# Binding a strand edge on the OCT domain of Obg

An exposed β-strand offers backbone hydrogen bonds, but when it carries acidic side chains and lies beside hydrophobic ones, a partner must accommodate both charge and nonpolar surface. This is the problem posed by the OCT domain of the GTPase Obg from Thermoanaerobacter sp. All structures and effects described here are a model's predictions, plausible but untested by experiment.

Target sequence: TPPEEEETLNIEVKDNTYYLSGTKIDKLLKRVNLQDEHSLRYFEMLLRKSGVIDALKEKGFKSGDTINVRDFEFEYYE

Starting minibinder: SPASNFEVDVVDADGNVFTATTVKELRKYLKEKGYHYFRYRDKNGEIRWYAARRLVKVLFEDGKITEEELKELQ

Here is the predicted structure of the unmutated complex.
Amino acid sequence: TPPEEEETLNIEVKDNTYYLSGTKIDKLLKRVNLQDEHSLRYFEMLLRKSGVIDALKEKGFKSGDTINVRDFEFEYYE
Amino acid sequence: SPASNFEVDVVDADGNVFTATTVKELRKYLKEKGYHYFRYRDKNGEIRWYAARRLVKVLFEDGKITEEELKELQ
């Protein structure tokens, strides 16, 4: 096992939509099934707790903007 | 002029598909607390799963519902 694991977070912005990818996102997705109707609130909490929302804000993200993960899209409000 | 002419699939846990093609049909599914995901092929041919609030805006942006219908569904 490598002594230090590199974790990536990619944020791409188009028309107020923030496309998330990278190994950080992959790890969070292992903890949820986005197709399950209760999972969005839990995933939003994971995004907040993991620092992803903070990273989005550094890129200009505002409450109500759209987040895209894989083939899922949703609005995030604070 | 825009009409209520769209195809939005709601897929249950068993894989059964219900397709809404009107605002009236769609509203039935959208009243659940916003945790439902909706599969829709946009005007560019991209198929994505949308949370309810986002779906309605995309339908409006694609010209599939009117501004009045957008307000009605929110």

Binder W49 and A51 pair with the target backbone at D71 and E73, flanked by a binder loop and helix. Each step makes one substitution in the running best, initially the starting design, and only improvements are carried forward.

## The flanking helix and loop

Step 1 tries R53M in the binder helix, where arginine lies against target E75 and Y77. The substitution is expected to reduce affinity. The model finds no reliable placement for this binder, perhaps because a positive charge beside E75 is gone.

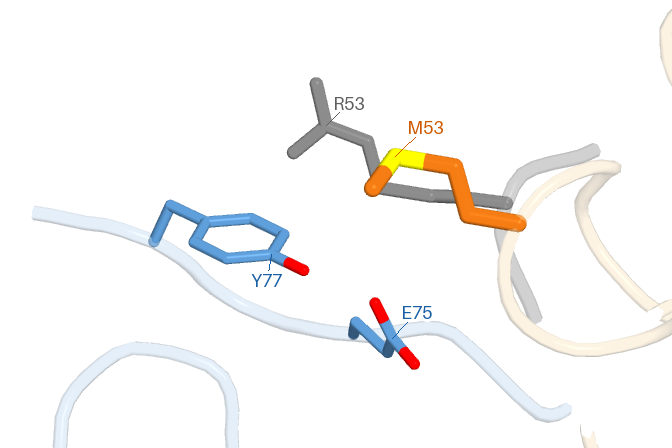
R53M beside target E75 and Y77, with the old side chain gray, the new one orange and target residues blue. Here and below, any dashes link polar atoms that lie close in one sampled model; the discussion ignores those that don't recur across predictions.

Step 2, Y37F, removes the hydroxyl from a loop tyrosine that touches target L34 and F72. The calculation disfavors it. No dependable binding geometry emerges, so contacts cannot explain the result.

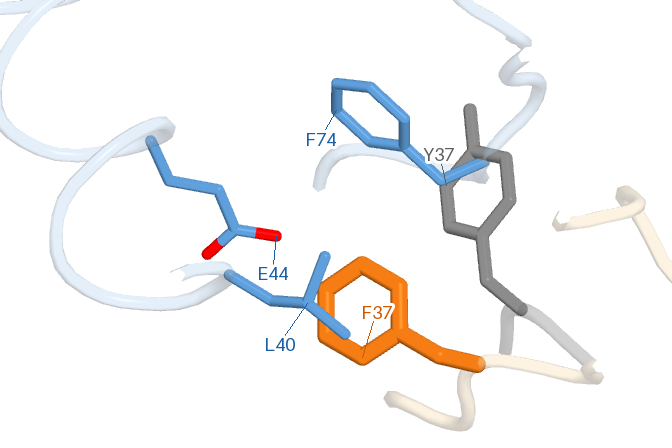
Y37F near target L40, E44 and F74, with the old binder laid onto the new pose.

In step 3, V56A trims a helix residue with no consistent target contact. Predicted affinity is essentially unchanged, and valine stays. Alanine makes no lasting contact either; gains by the loop at target Q35 and L40 may offset lost packing at E73 and E75.

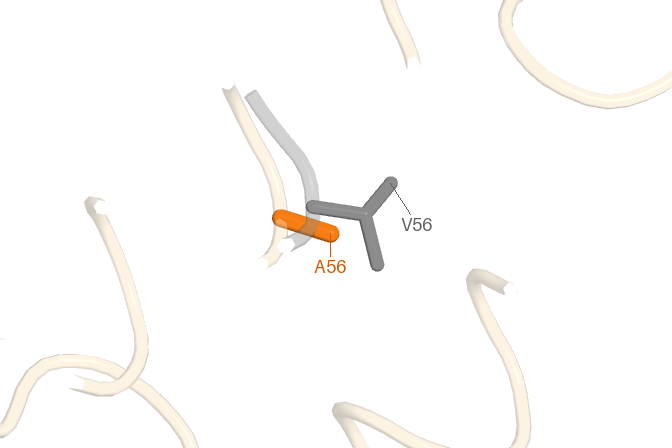
V56A, with no target residue close enough to draw.

Step 4 brings Y35R to the loop, where tyrosine only grazes target E37. This binder is predicted to bind more tightly and becomes the running best. Arginine rests against E37 and forms a salt bridge, which plausibly helps in this particular arrangement of the loop.

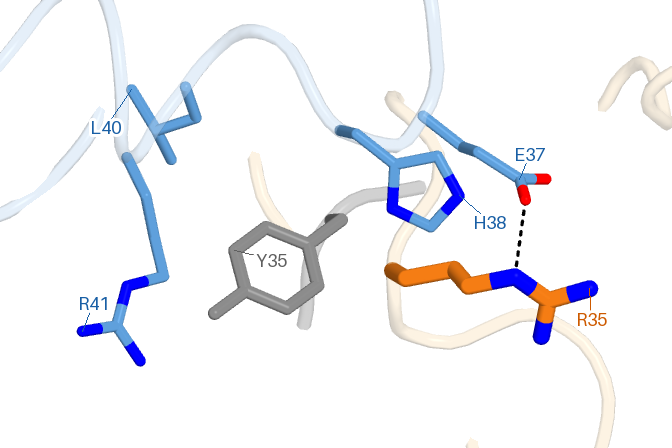
Y35R with target E37, H38, L40 and R41.

Step 5, Y37L, replaces the ring that meets target L34 and F72 with an aliphatic side chain. It is expected to enhance affinity and joins R35 in the running best. Leucine keeps the same partners, while binder R48 now reaches target D71. A wholly nonpolar side chain may settle better here, given the current loop sequence.

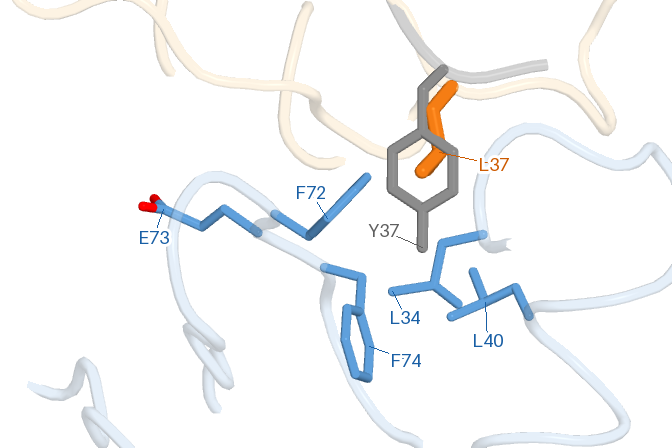
Y37L among target L34, L40, F72 and F74.

## The paired strand and adjoining helix

Step 6 is A51S, just beyond the binder strand, where alanine bonds to the backbone of target E73 and touches F74. Weaker binding is predicted. Serine preserves both interactions, but binder L37 leaves target L34 and binder R48 leaves D71, while the loop gains other contacts. A hydroxyl may be costly to bury beside the F74 ring.

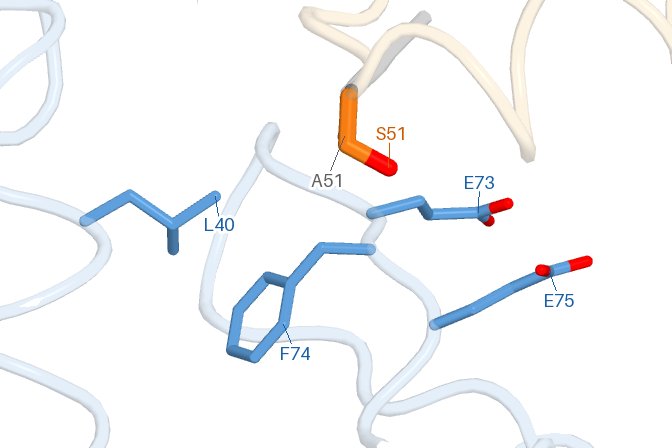
A51S with target L40, E73, F74 and E75.

Step 7, R48T, shortens a strand residue that contacts target D71 and forms a salt bridge with E73. It is disfavored by the calculation. Threonine touches F72 instead, and is probably too short to cover this face of the target strand well.

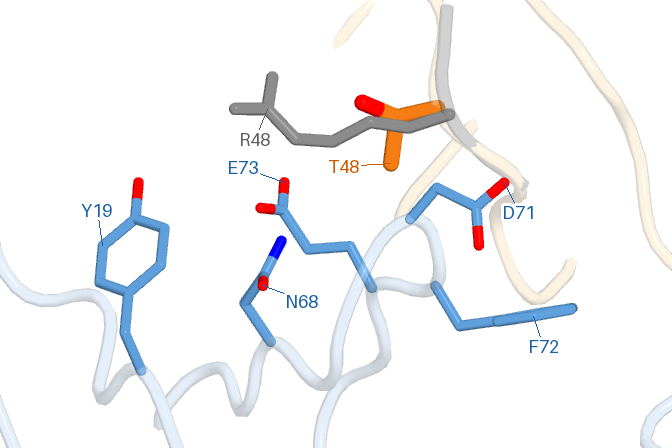
R48T near target N68, D71, F72 and E73.

In step 8, R54K alters a helix arginine that rests on target T66 and pairs with the E73 carboxylate. The variant is predicted to bind far more weakly, and its placement becomes uncertain. Since charge is conserved, arginine's reach or its flat, hydrogen-bonding guanidinium group probably matters.

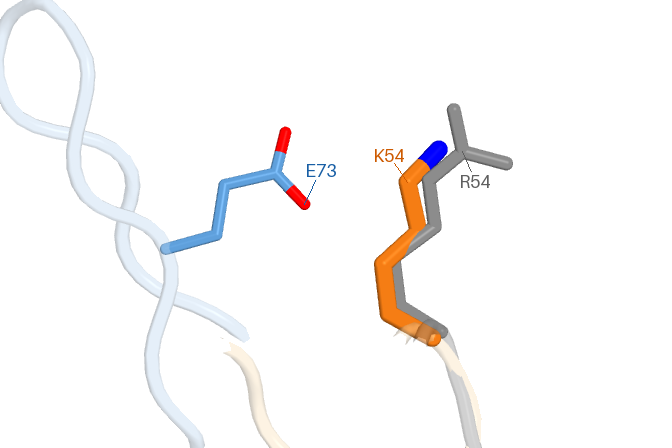
R54K beside target E73, with the old binder laid onto the new pose.

Step 9 makes the same exchange next door, R53K, at the arginine touching target E75 and Y77. The calculation is indifferent, so arginine remains. Lysine keeps Y77, although both it and binder K57 lose their packing against E75. Compared with methionine, it suggests that a positive charge is the main requirement here.

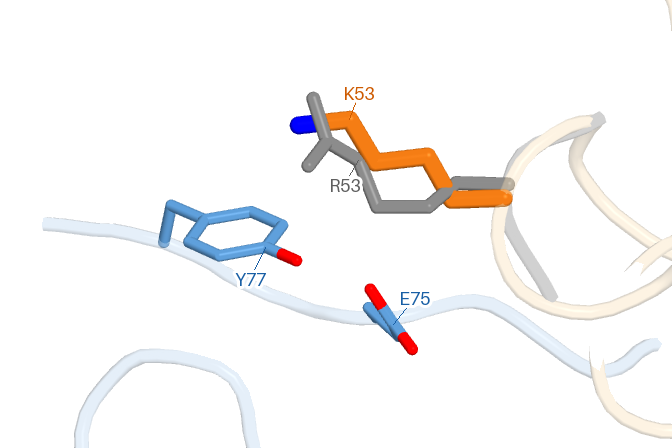
R53K with target E75 and Y77.

Step 10, Y50W, enlarges the strand tyrosine lying against target E73. Affinity is expected to fall sharply. The model cannot dock the variant convincingly; the bulkier ring may not fit the space that tyrosine occupies.

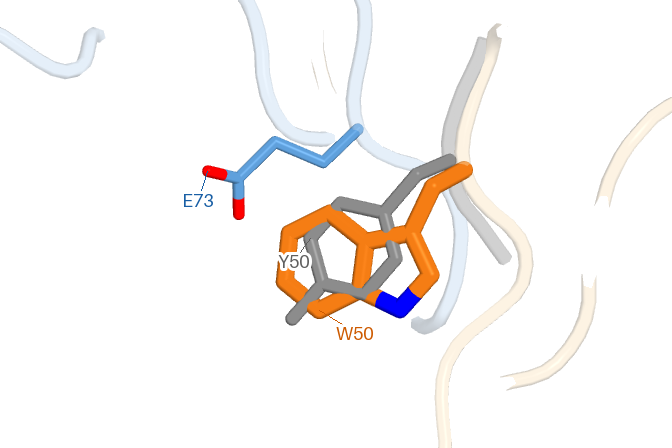
Y50W beside target E73.

## Where the strand meets the loop

Step 11 tries W49N. This strand tryptophan touches target Q35 and F72, and its backbone bonds to D71 and E73. The substitution is expected to reduce affinity. Asparagine retains the pairing and the F72 contact and adds a hydrogen bond to D71, but loses Q35. The new bond apparently cannot replace a large aromatic surface.

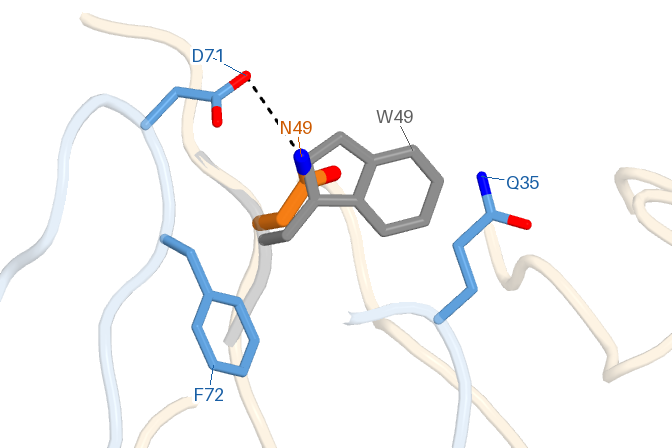
W49N with target Q35, D71 and F72.

Step 12, W49Y, offers a different ring to target Q35 and F72. Predicted binding holds level, and tryptophan is retained. Tyrosine maintains the pairing, touches Q35, D71 and F72, and hydrogen-bonds to Q35, so it seems large enough to do the same job.

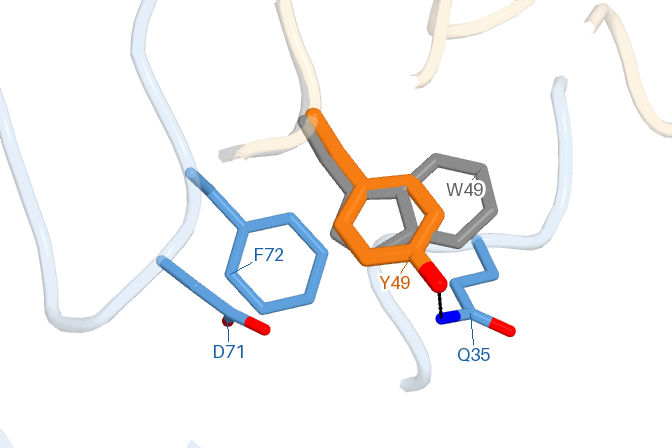
W49Y against target Q35, D71 and F72.

Step 13 restores the original loop residue with R35Y. In the running best, this arginine no longer bridges to target E37 and sits near the like charge of target R41. Little change in affinity is expected, so R35 stays. Tyrosine finds no stable partner, while binder G34 and H36 gain hydrogen bonds and some packing is lost elsewhere. Arginine's earlier advantage appears to depend on the residue at binder position 37.

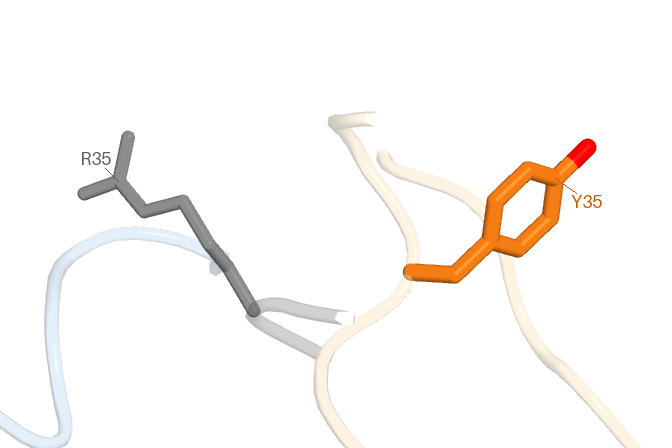
R35Y, with the old binder laid onto the new pose and no target residue near enough to draw.

In step 14, W49H puts a smaller, more polar ring where tryptophan meets target Q35 and F72. The calculation disfavors it. Histidine keeps the pairing and the F72 contact and hydrogen-bonds to Q35 and D71, but no longer packs against Q35. As with asparagine, polar bonds seem a poor trade for broad contact, possibly because water competes for them.

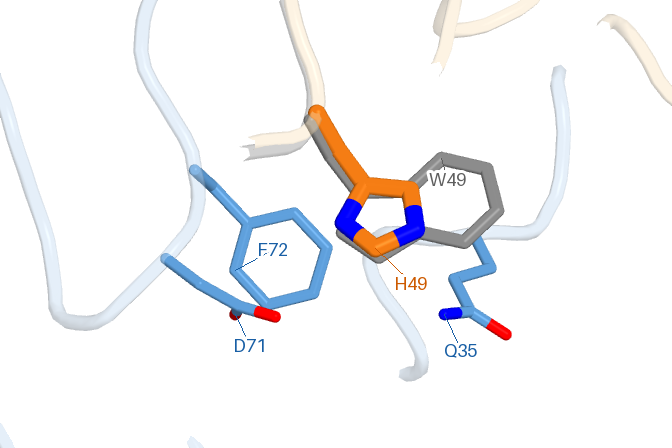
W49H near target Q35, D71 and F72.

Step 15, A13K, adds a charge in another binder loop, where alanine just brushes target E37. The variant is predicted to bind more weakly. Lysine forms no lasting contact, and binder H36 and L37 lose their hold on target E37 and L34, respectively. The longer side chain may disturb that neighboring loop.

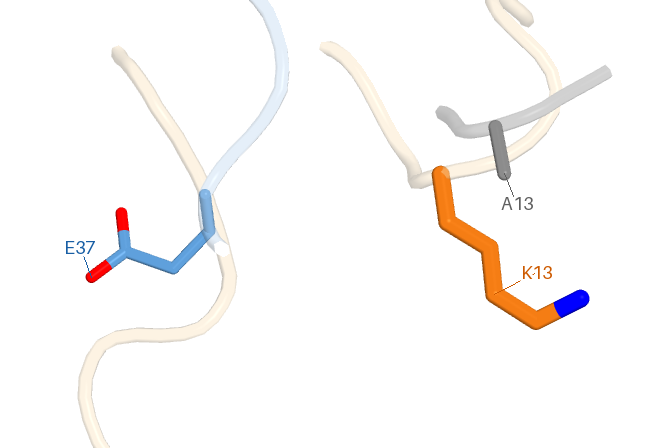
A13K beside target E37.

## The two faces of the target strand

Step 16 introduces L37F at the loop leucine touching target L34 and F72. It is expected to enhance affinity greatly and gives a new running best. Phenylalanine keeps those partners and extends to L40 and F74, probably filling the hydrophobic patch more completely.

This design differs from the disfavored one of step 2 only in having R35 instead of Y35. The value of phenylalanine therefore depends on its neighbor in these predictions, although the contacts do not show why.

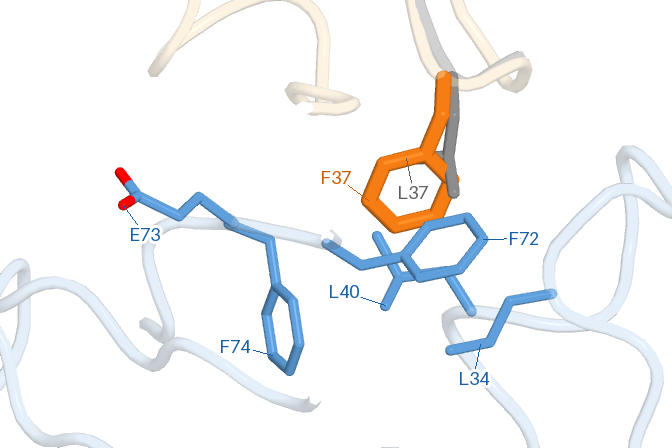
L37F among target L34, L40, F72 and F74.

Step 17, Y50K, places a positive charge where the strand tyrosine lies against target E73. The calculation strongly disfavors it. Lysine scarcely reaches E73, and the binder adopts a different pose. Together with the tryptophan result, this suggests that tyrosine's shape matters more than an opposing charge.

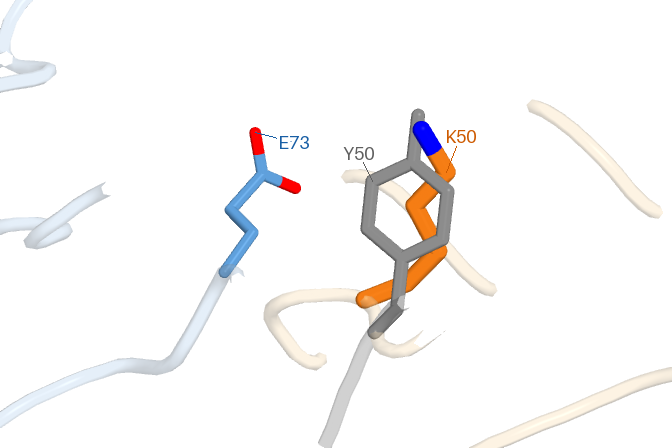
Y50K beside target E73.

Step 18, R48Y, replaces the strand arginine that forms a salt bridge with target E73. Predicted affinity is about the same, and arginine stays. Tyrosine lies against target N68 and D71, while binder F37 trades target F74 for Q35 and D36. The salt bridge thus seems dispensable if a large side chain supplies other contacts.

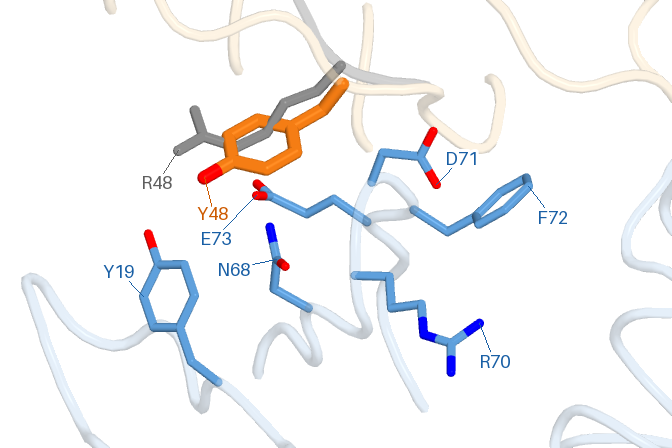
R48Y near target Y19, N68, D71 and E73.

## The interface as a whole

The best design overall comes from step 16 and is predicted to bind far more tightly than the start, with a confidently modelled interface. It carries Y35R and Y37F, the latter reached by way of leucine.

Final sequence: SPASNFEVDVVDADGNVFTATTVKELRKYLKEKGRHFFRYRDKNGEIRWYAARRLVKVLFEDGKITEEELKELQ

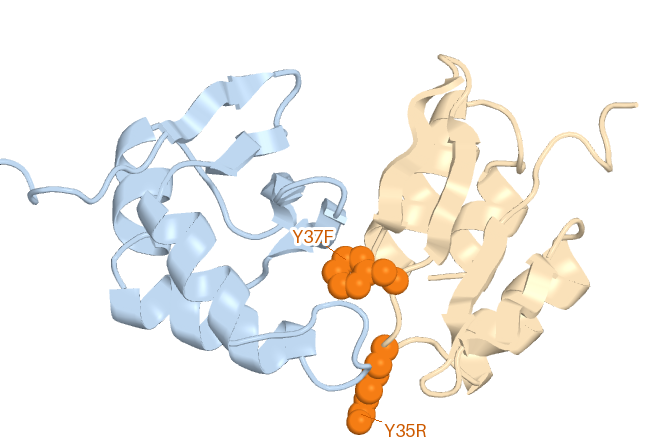
The final complex, with the target pale blue, the binder pale orange and the side chains that differ from the start as orange spheres.

The predictions favor a binder that pairs with the backbone of target D71 and E73 through positions 49 and 51, with tryptophan or tyrosine at 49, tyrosine at 50 and alanine at 51. They favor phenylalanine at 37 against target L34, L40, F72 and F74, when accompanied by arginine at 35. Along the acidic surface, they favor arginine at 54 for target E73, a positive residue at 53 near target E75 and Y77, and a large side chain at 48. Binder K57 also pairs with E75, but was never varied.

The calculation argues against smaller polar residues at 48 or 49, tryptophan or lysine at 50, serine at 51, methionine at 53, and lysine at 13 or 54. Even on this acidic site, positive charge appears useful only where the side chain also fits.